Student: A leucine on a helix near the target's N-terminus sits right against the binder's first helix. The target is a DNA-binding protein from Pseudomonadota, and its partner is a 78-residue minibinder.

Target sequence: MKTVLFEVASLEKVMERTKAALRAGKPDKYAHVSFDSAAHMARIMTPLRWGIVEAMTGAGPLGVRELARRLGRDVSAVHADCAALVTSGVIDRTPEGKYLFPFDHVKVQFDLHARAA

Starting design: DDDIEERRRLLYRFLNLIMSLIYPLYNDDDDDDDDDEEERERKLERLRELIEEFREAEEELSRLLREERRRGDDDDDD

Folding the sequences together gives this model.
């Protein structure tokens, strides 16, 4: 089972974690998709974009027309949402022009902390 | 400021893609396939490209932050 964790983490922490995973030759327990704040995650992960990720989970590479067909959505709108997801690194684009989300299980977990004085 | 924020977003993008690729490379034990050396090599080449993009973006962010500190120091009236 290929699990990814959507989380909130500082850029410094994400860089450190990624460099450690590269050095060790494997990630810890999960792959990670990181955002710098809950607000930023919410701006990127709109309800319609969550629908795209749900449809792609466990599905292998999908072209935009097939994805739009599965979602019952306009192809142009789905393409724009997928491009935004690629820009944030949530999904990737294959050389053939399909979209890929290489996970079959998604966890979302983050904490909010009081501001330091 | 917009340039610094844009660079930060690029770093998150590349780090997310790198992590997503590392996981399948090291946990992709999909037995049964004939030797898929070509697919593994394509994934490794993609990873090398992403690491290079990340390093370039990290270097540019460092440059922008040094430039911003210099401008802040120039505002000192003492």
């Amino acid at each position: 089972m290929k699990t990814v964790l959507f989380e909130v983490a500082s850029l410094e922490k994400v860089m450190e974690r990624t460099k450690a995973a590269l050095r060790a030759g494997k990630p810890d327990k999960y792959a990670h998709v990181s955002f710098d704040s809950a607000a930023h995650m919410a701006r990127i992960m709109t309800p319609l974009r969550w629908g795209i990720v749900e449809a792609m989970t466990g599905a292998g590479p999908l072209g935009v027309r097939e994805l739009a067909r599965r979602l019952g959505r306009d192809v142009s709108a789905v393409h724009a949402d997928c491009a935004a997801l690629v820009t944030s690194g949530v999904i990737d684009r294959t050389p053939e022009g399909k979209y890929l989300f290489p996970f079959d299980h998604v966890k979302v977990q983050f904490d909010l902390h009081a501001r330091a004085a | 400021d917009d340039d610094i924020e844009e660079r930060r977003r690029l770093l998150y993008r590349f780090l997310n893609l790198i992590m997503s690729l590392i996981y399948p490379l090291y946990n992709d034990d999909d037995d049964d396939d004939d030797d898929d050396e070509e697919e593994r090599e394509r994934k490794l080449e993609r990873l090398r490209e992403l690491i290079e993009e990340f390093r370039e973006a990290e270097e540019e962010l460092s440059r922008l932050l040094r430039e911003e500190r210099r401008r802040g120091d120039d505002d000192d009236d003492d």

How are substitutions judged?

Tutor: Structures and binding changes alike are computed predictions, not laboratory measurements. Each trial modifies the best design so far and is ranked against it.

Student: What do p.Met19Ser, p.Leu21Phe and p.Ile22Arg do in the binder's first helix?

Tutor: The design ranks about the same, so the start stays. Ser19 trades packing for a hydrogen bond to target His32's backbone, Phe21 reaches target Asp92, and Arg22 forms a salt bridge with target Asp28. Lost packing may offset these gains.

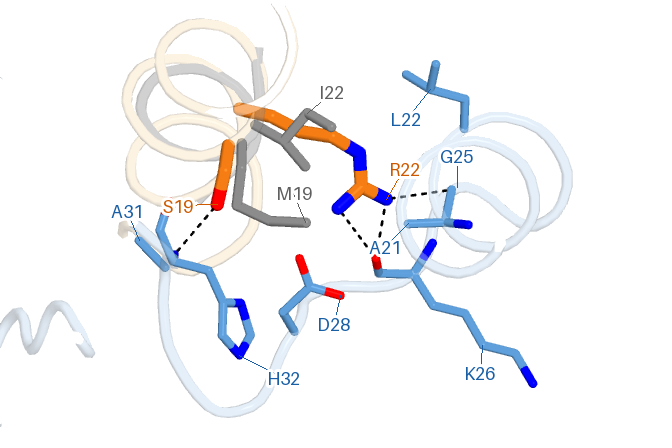
The substitutions p.Met19Ser and p.Ile22Arg near target Asp28 and His32, with old side chains gray, new ones orange and target residues blue. Dashes in these pictures mark polar contacts in a single prediction; the description keeps to bonds found in a majority of the models.

Student: And p.Leu17Ile, p.Ile18Phe and p.Ile22Met, along that helix?

Tutor: They rank far lower. The original residues rest against target Gly89, Asp92, Thr18, Leu22 and Lys26. The variant cannot be placed reliably, so contacts offer no explanation.

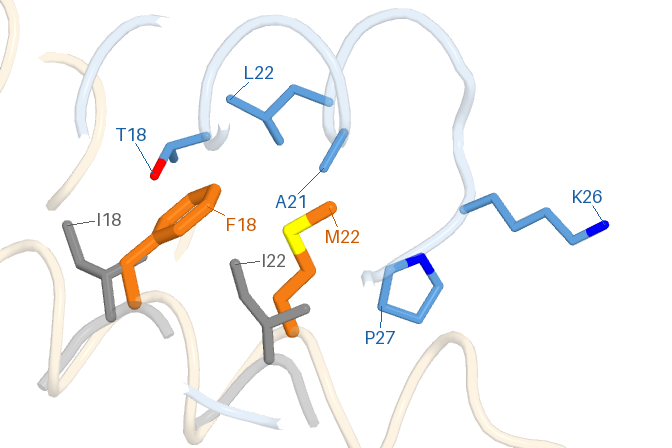
Binder p.Ile22Met and p.Ile18Phe beside target Thr18, Leu22 and Lys26.

Student: What about p.Asp3Glu, p.Leu17Glu and p.Tyr26His, also in the first helix?

Tutor: This trial ranks far lower too. Glu17 gives up leucine's packing and only grazes target Val86, while His26 moves from target Lys26 to Ala21 and Pro27. Position 3 stays unengaged. No single cause is isolated.

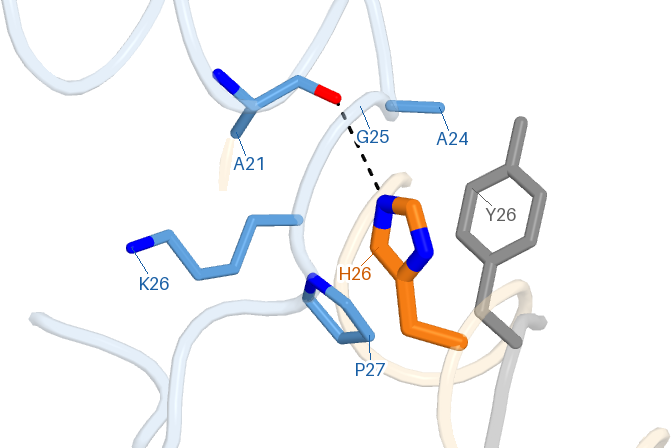
Binder p.Tyr26His with target Ala21, Lys26 and Pro27.

Student: How do p.Tyr12Val, p.Leu17Trp and p.Met19Leu fare, mid-helix?

Tutor: They rank much lower, and the binder shifts. Tyr12 spans target Leu11 and Ser34 through Asp36, whereas little Val12 reaches only Leu11. Trp17 finds no stable partner, and Leu19 loses target Ala31 and His32. Thinner packing probably loosens the helix's seating.

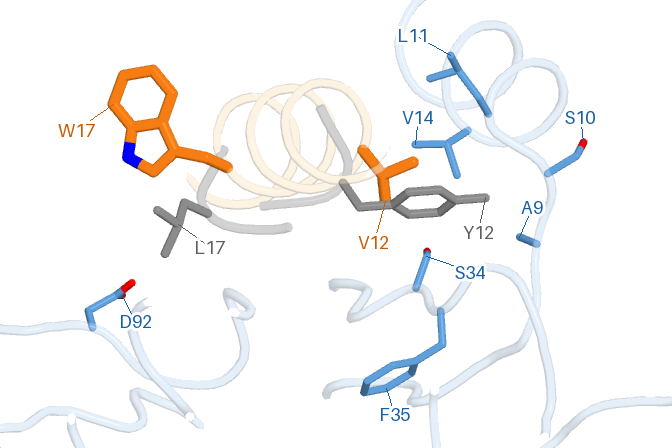
Binder p.Tyr12Val and p.Leu17Trp among target Leu11, Phe35 and Asp92.

Student: Then p.Arg8Met and p.Arg13Leu, with p.Asp30Leu in the loop?

Tutor: That combination ranks far lower. Uncharged Met8 keeps target Leu11 but loses the salt bridge to Asp36. Leu13 merely brushes target Thr87 and Ser88, where the longer arginine packs. Neither residue at position 30 engages steadily, so the arginine losses seem likelier causes.

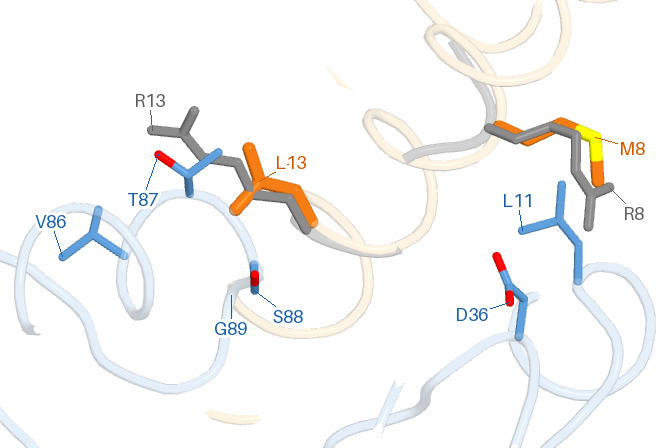
Binder p.Arg13Leu and p.Arg8Met near target Leu11, Asp36 and Thr87.

Student: What follows from p.Glu5Asp, p.Leu15Phe and p.Met19Leu in the first helix?

Tutor: A far lower rank, with no trustworthy placement. Leu15 originally nestles against target Val14, Met15 and Thr18. A bulky ring might crowd that spot, but this is conjecture.

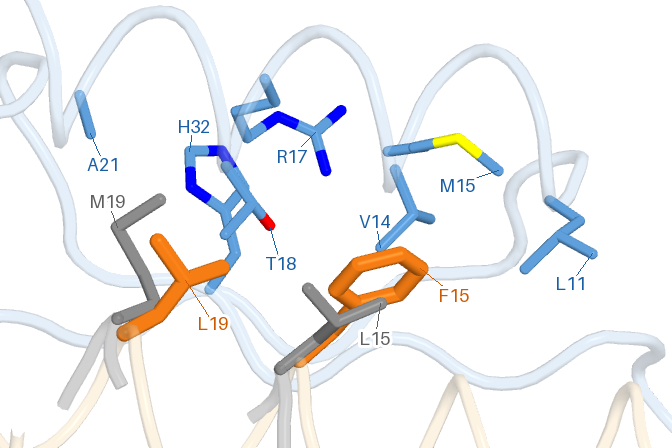
Binder p.Leu15Phe and p.Met19Leu against target Val14, Met15 and Thr18.

Student: And p.Tyr12Phe, p.Ile22Arg and p.Pro24Arg, on the same helix?

Tutor: The design ranks higher, and all three carry forward. Phe12 keeps the ring's packing without tyrosine's hydrogen bonds. Arg22 replaces isoleucine's nonpolar contact with bonds to the backbone of target Ala21 and Lys26, and pairs with acidic Asp28. Arg24 bridges to target Asp92 and lies against Pro102, which proline only skims. Removing proline may also steady the helix, but the credit is shared.

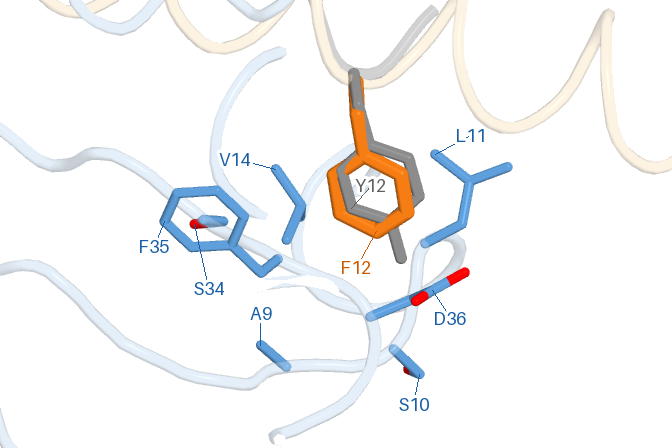
Binder p.Tyr12Phe amid target Leu11, Ser34, Phe35 and Asp36.

Student: What do p.Arg9Tyr and p.Tyr23Thr do to that helix now?

Tutor: They rank lower. Tyr9 touches target His40 and hydrogen-bonds to Arg43, removing a like-charge pairing. But Thr23 retains only target Ala31, losing Lys2, Tyr30 and Phe103. The missing ring plausibly outweighs the gain.

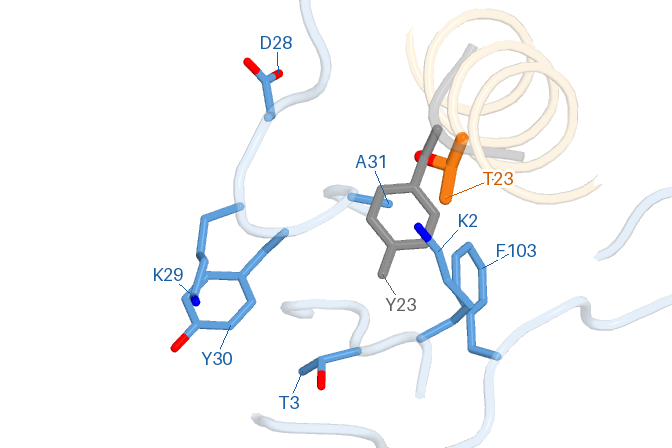
Binder p.Tyr23Thr with target Lys2, Tyr30, Ala31 and Phe103.

Student: How about p.Asn16Glu and p.Tyr26Leu, plus p.Leu61Met in the second helix?

Tutor: This also ranks lower. Glu16 keeps a bond to target Ser34's backbone but loses asparagine's contacts with Val33, Ser88 and Gly89. Leu26 holds target Pro27 while releasing Gly25 and Lys26. Met61's added packing against target Leu11 and Met15 apparently cannot compensate.

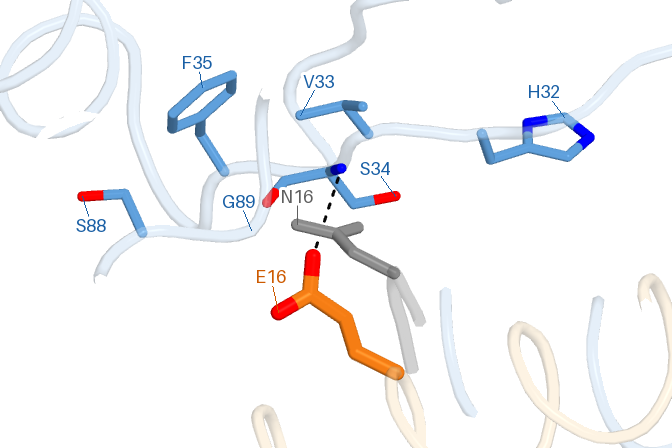
Binder p.Asn16Glu near target Val33, Ser34 and Ser88.

Student: What happens with p.Met19Ser and p.Leu61Tyr, one on each helix?

Tutor: The pair ranks higher and joins the best design so far. Met19, by now resting only on target Thr18, gives way to a serine that bonds to target His32's backbone. Tyr61 settles against target Leu11, which leucine hardly reaches. Either or both could help.

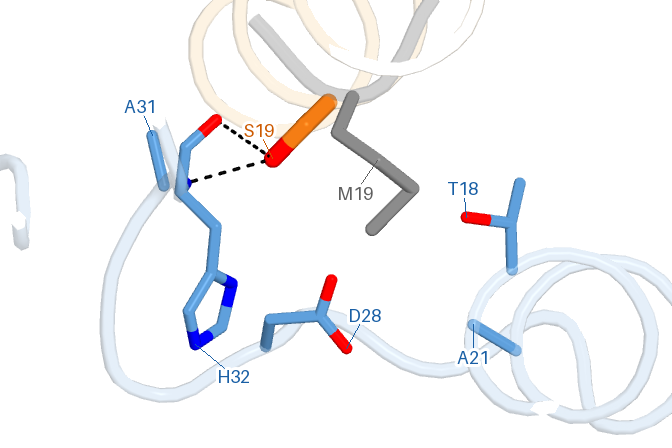
Binder p.Met19Ser beside target Thr18 and His32.

Student: And p.Asn16Val, with p.Glu58His and p.Tyr61Met in the second helix?

Tutor: These rank far lower. Val16 preserves packing, but its side chain cannot hydrogen-bond to target Ser34 and Ser88. His58 loses the salt bridge to target Lys19, and Met61 leaves target Leu11. Each loss may contribute.

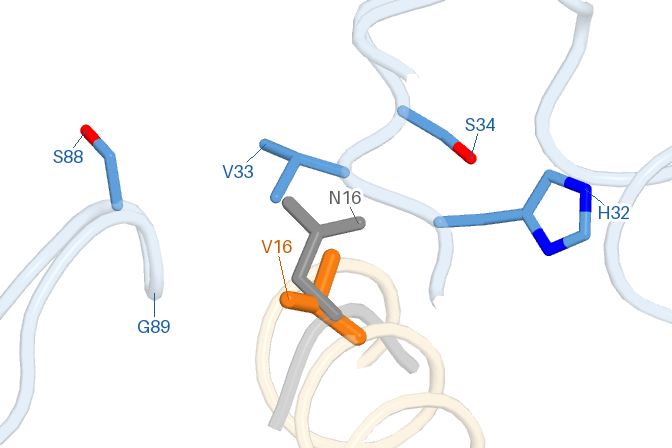
Binder p.Asn16Val among target Val33, Ser34, Ser88 and Gly89.

Student: What of p.Arg9Val and p.Tyr61Ile?

Tutor: They rank lower. Arg9 here pairs with target Asp36 and hydrogen-bonds to His40, while Tyr61 covers target Leu11. Both branched replacements lose contact, probably for lack of reach.

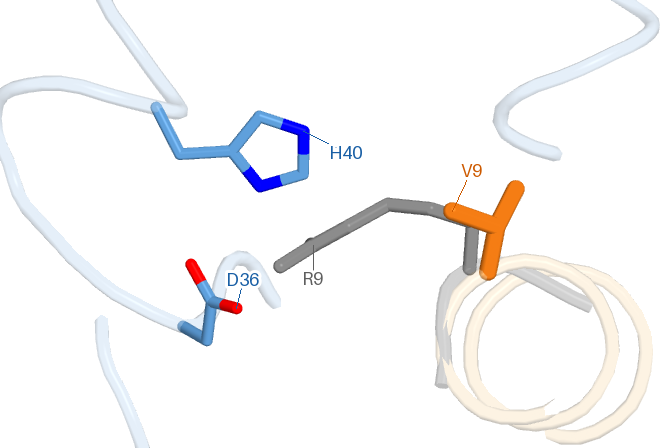
Binder p.Arg9Val near target Asp36 and His40.

Student: How does p.Leu17Glu do with the loop substitution p.Asp29Arg?

Tutor: The rank is essentially unchanged, and neither is kept. Glu17 loses packing against target Gly89 and Asp92, binder Arg46 loses its bridge to that aspartate, and position 29 remains unengaged. Those contacts seem dispensable here, so Glu17 need not explain the earlier drop.

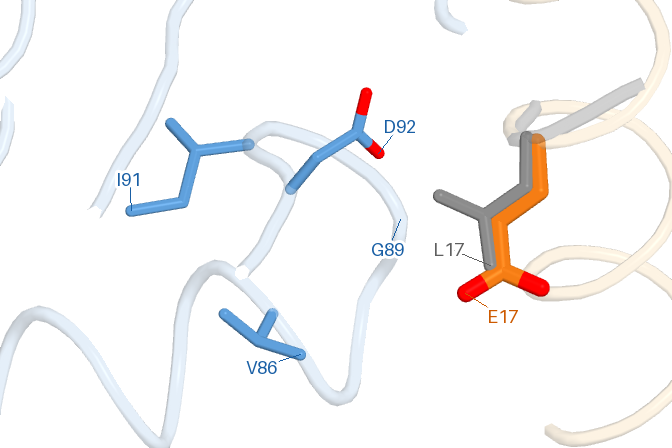
Binder p.Leu17Glu with target Val86, Gly89 and Asp92.

Student: And p.Glu5Ala and p.Arg8Lys, with p.Asp76Pro in the tail?

Tutor: They rank about level and are not adopted. Ala5 removes a negative charge near target Asp36, while Lys8 keeps target Leu11 but loses bridges to Glu12 and Asp36. These effects may cancel. Position 76 has no lasting contact.

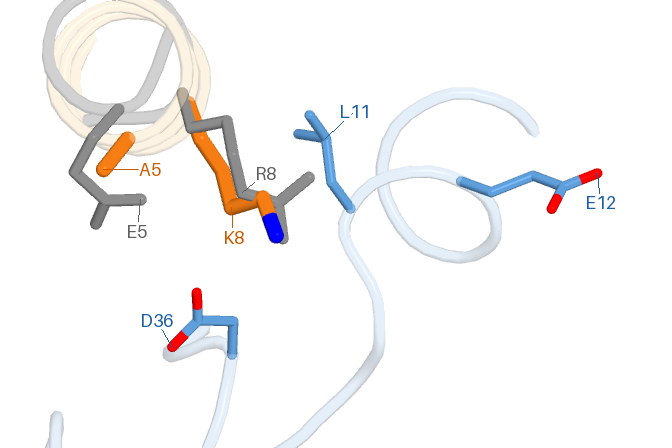
Binder p.Arg8Lys and p.Glu5Ala beside target Leu11, Glu12 and Asp36.

Student: What about p.Leu11Phe and p.Tyr26Phe in the first helix, with p.Asp28Glu just beyond?

Tutor: The result ranks lower. Both phenylalanines preserve packing, but Phe26 lacks a hydroxyl and loses the bond to target Gly25's backbone. Glu28 drops the bridge to target Lys2, and binder Tyr61 slips off target Leu11. Any of these could matter.

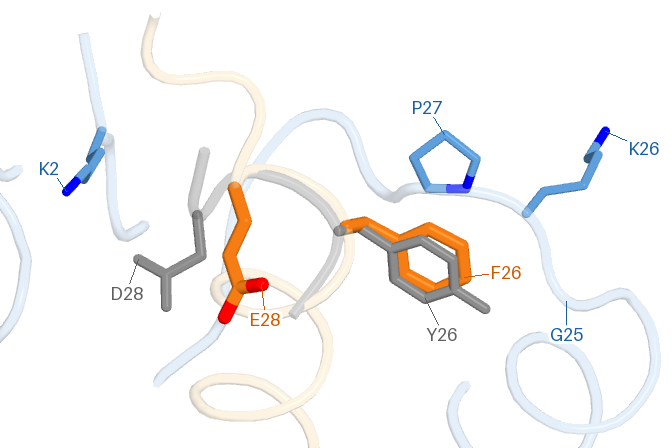
Binder p.Tyr26Phe and p.Asp28Glu near target Lys2 and Gly25.

Student: Then p.Arg7Ile and p.Ile51Val, one per helix?

Tutor: The rank holds, and neither carries forward. Position 7 has no steady partner either way, and the smaller Val51 still meets target Leu22, which may explain the tolerance.

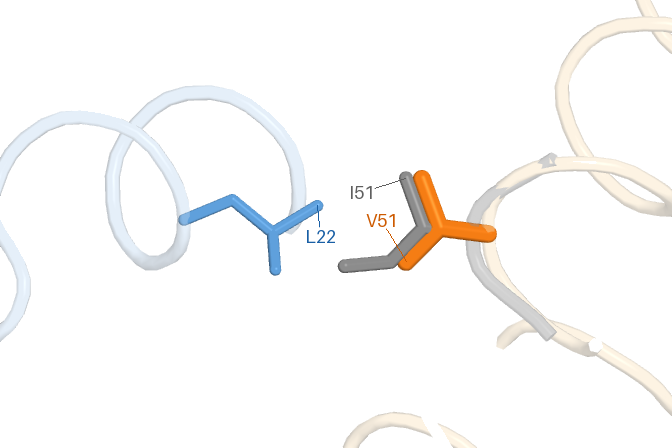
Binder p.Ile51Val against target Leu22.

Student: And p.Leu11His with p.Arg13Ala, in the first helix?

Tutor: They rank far lower. His11 still touches target Leu11, though it is more polar than the leucine it replaces. Ala13 keeps target Ser88 but loses Thr87. Both trials replacing Arg13 fall sharply, suggesting its reach matters, though neither isolates it.

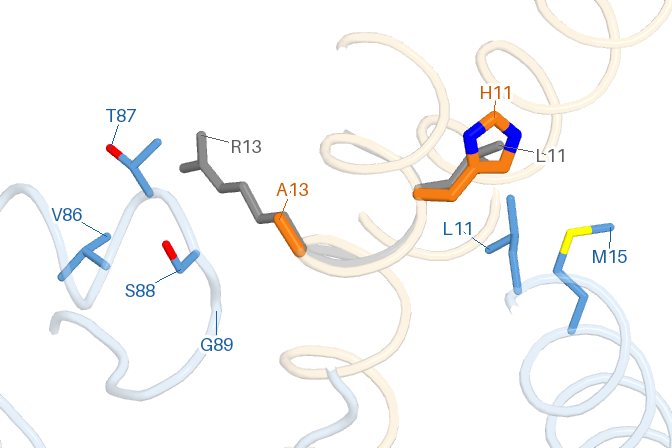
Binder p.Arg13Ala and p.Leu11His with target Leu11, Thr87 and Ser88.

Student: Which design is best overall?

Tutor: The one carrying p.Tyr12Phe, p.Met19Ser, p.Ile22Arg, p.Pro24Arg and p.Leu61Tyr. It ranks far higher than the start, with a confidently predicted interface.

Final design: DDDIEERRRLLFRFLNLISSLRYRLYNDDDDDDDDDEEERERKLERLRELIEEFREAEEEYSRLLREERRRGDDDDDD

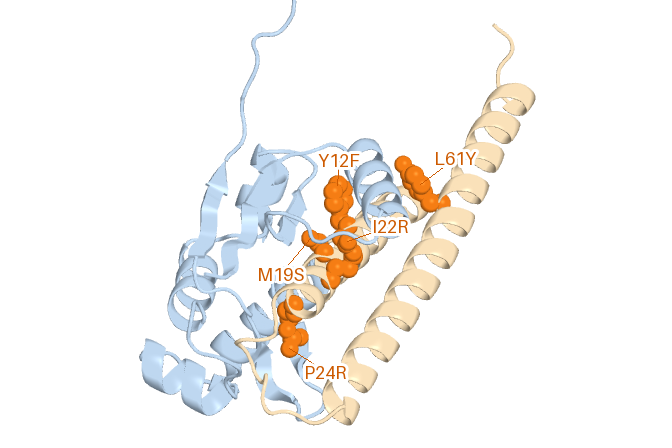
The whole final complex, with the target pale blue, the binder pale orange and changed side chains as orange spheres.

Student: So what does this target want from a binder?

Tutor: The predictions favor nonpolar packing around target Leu11 and Met15, supplied by binder Leu11, Phe12, Leu15 and Tyr61. They also favor hydrogen bonds to the target's backbone from Asn16, Ser19, Arg22 and Tyr26, a broad ring at binder position 23, and long arginines at 9 and 13. Binder Arg9, Arg22 and Glu58 complement the charges of target Asp36, Asp28 and Lys19, respectively. Since substitutions come in groups, individual roles remain inferences. Binder positions 7 and 51 appear tolerant, but the predictions discourage shrinking the interface rings, shortening Arg13 or removing the polar groups that meet the target's backbone.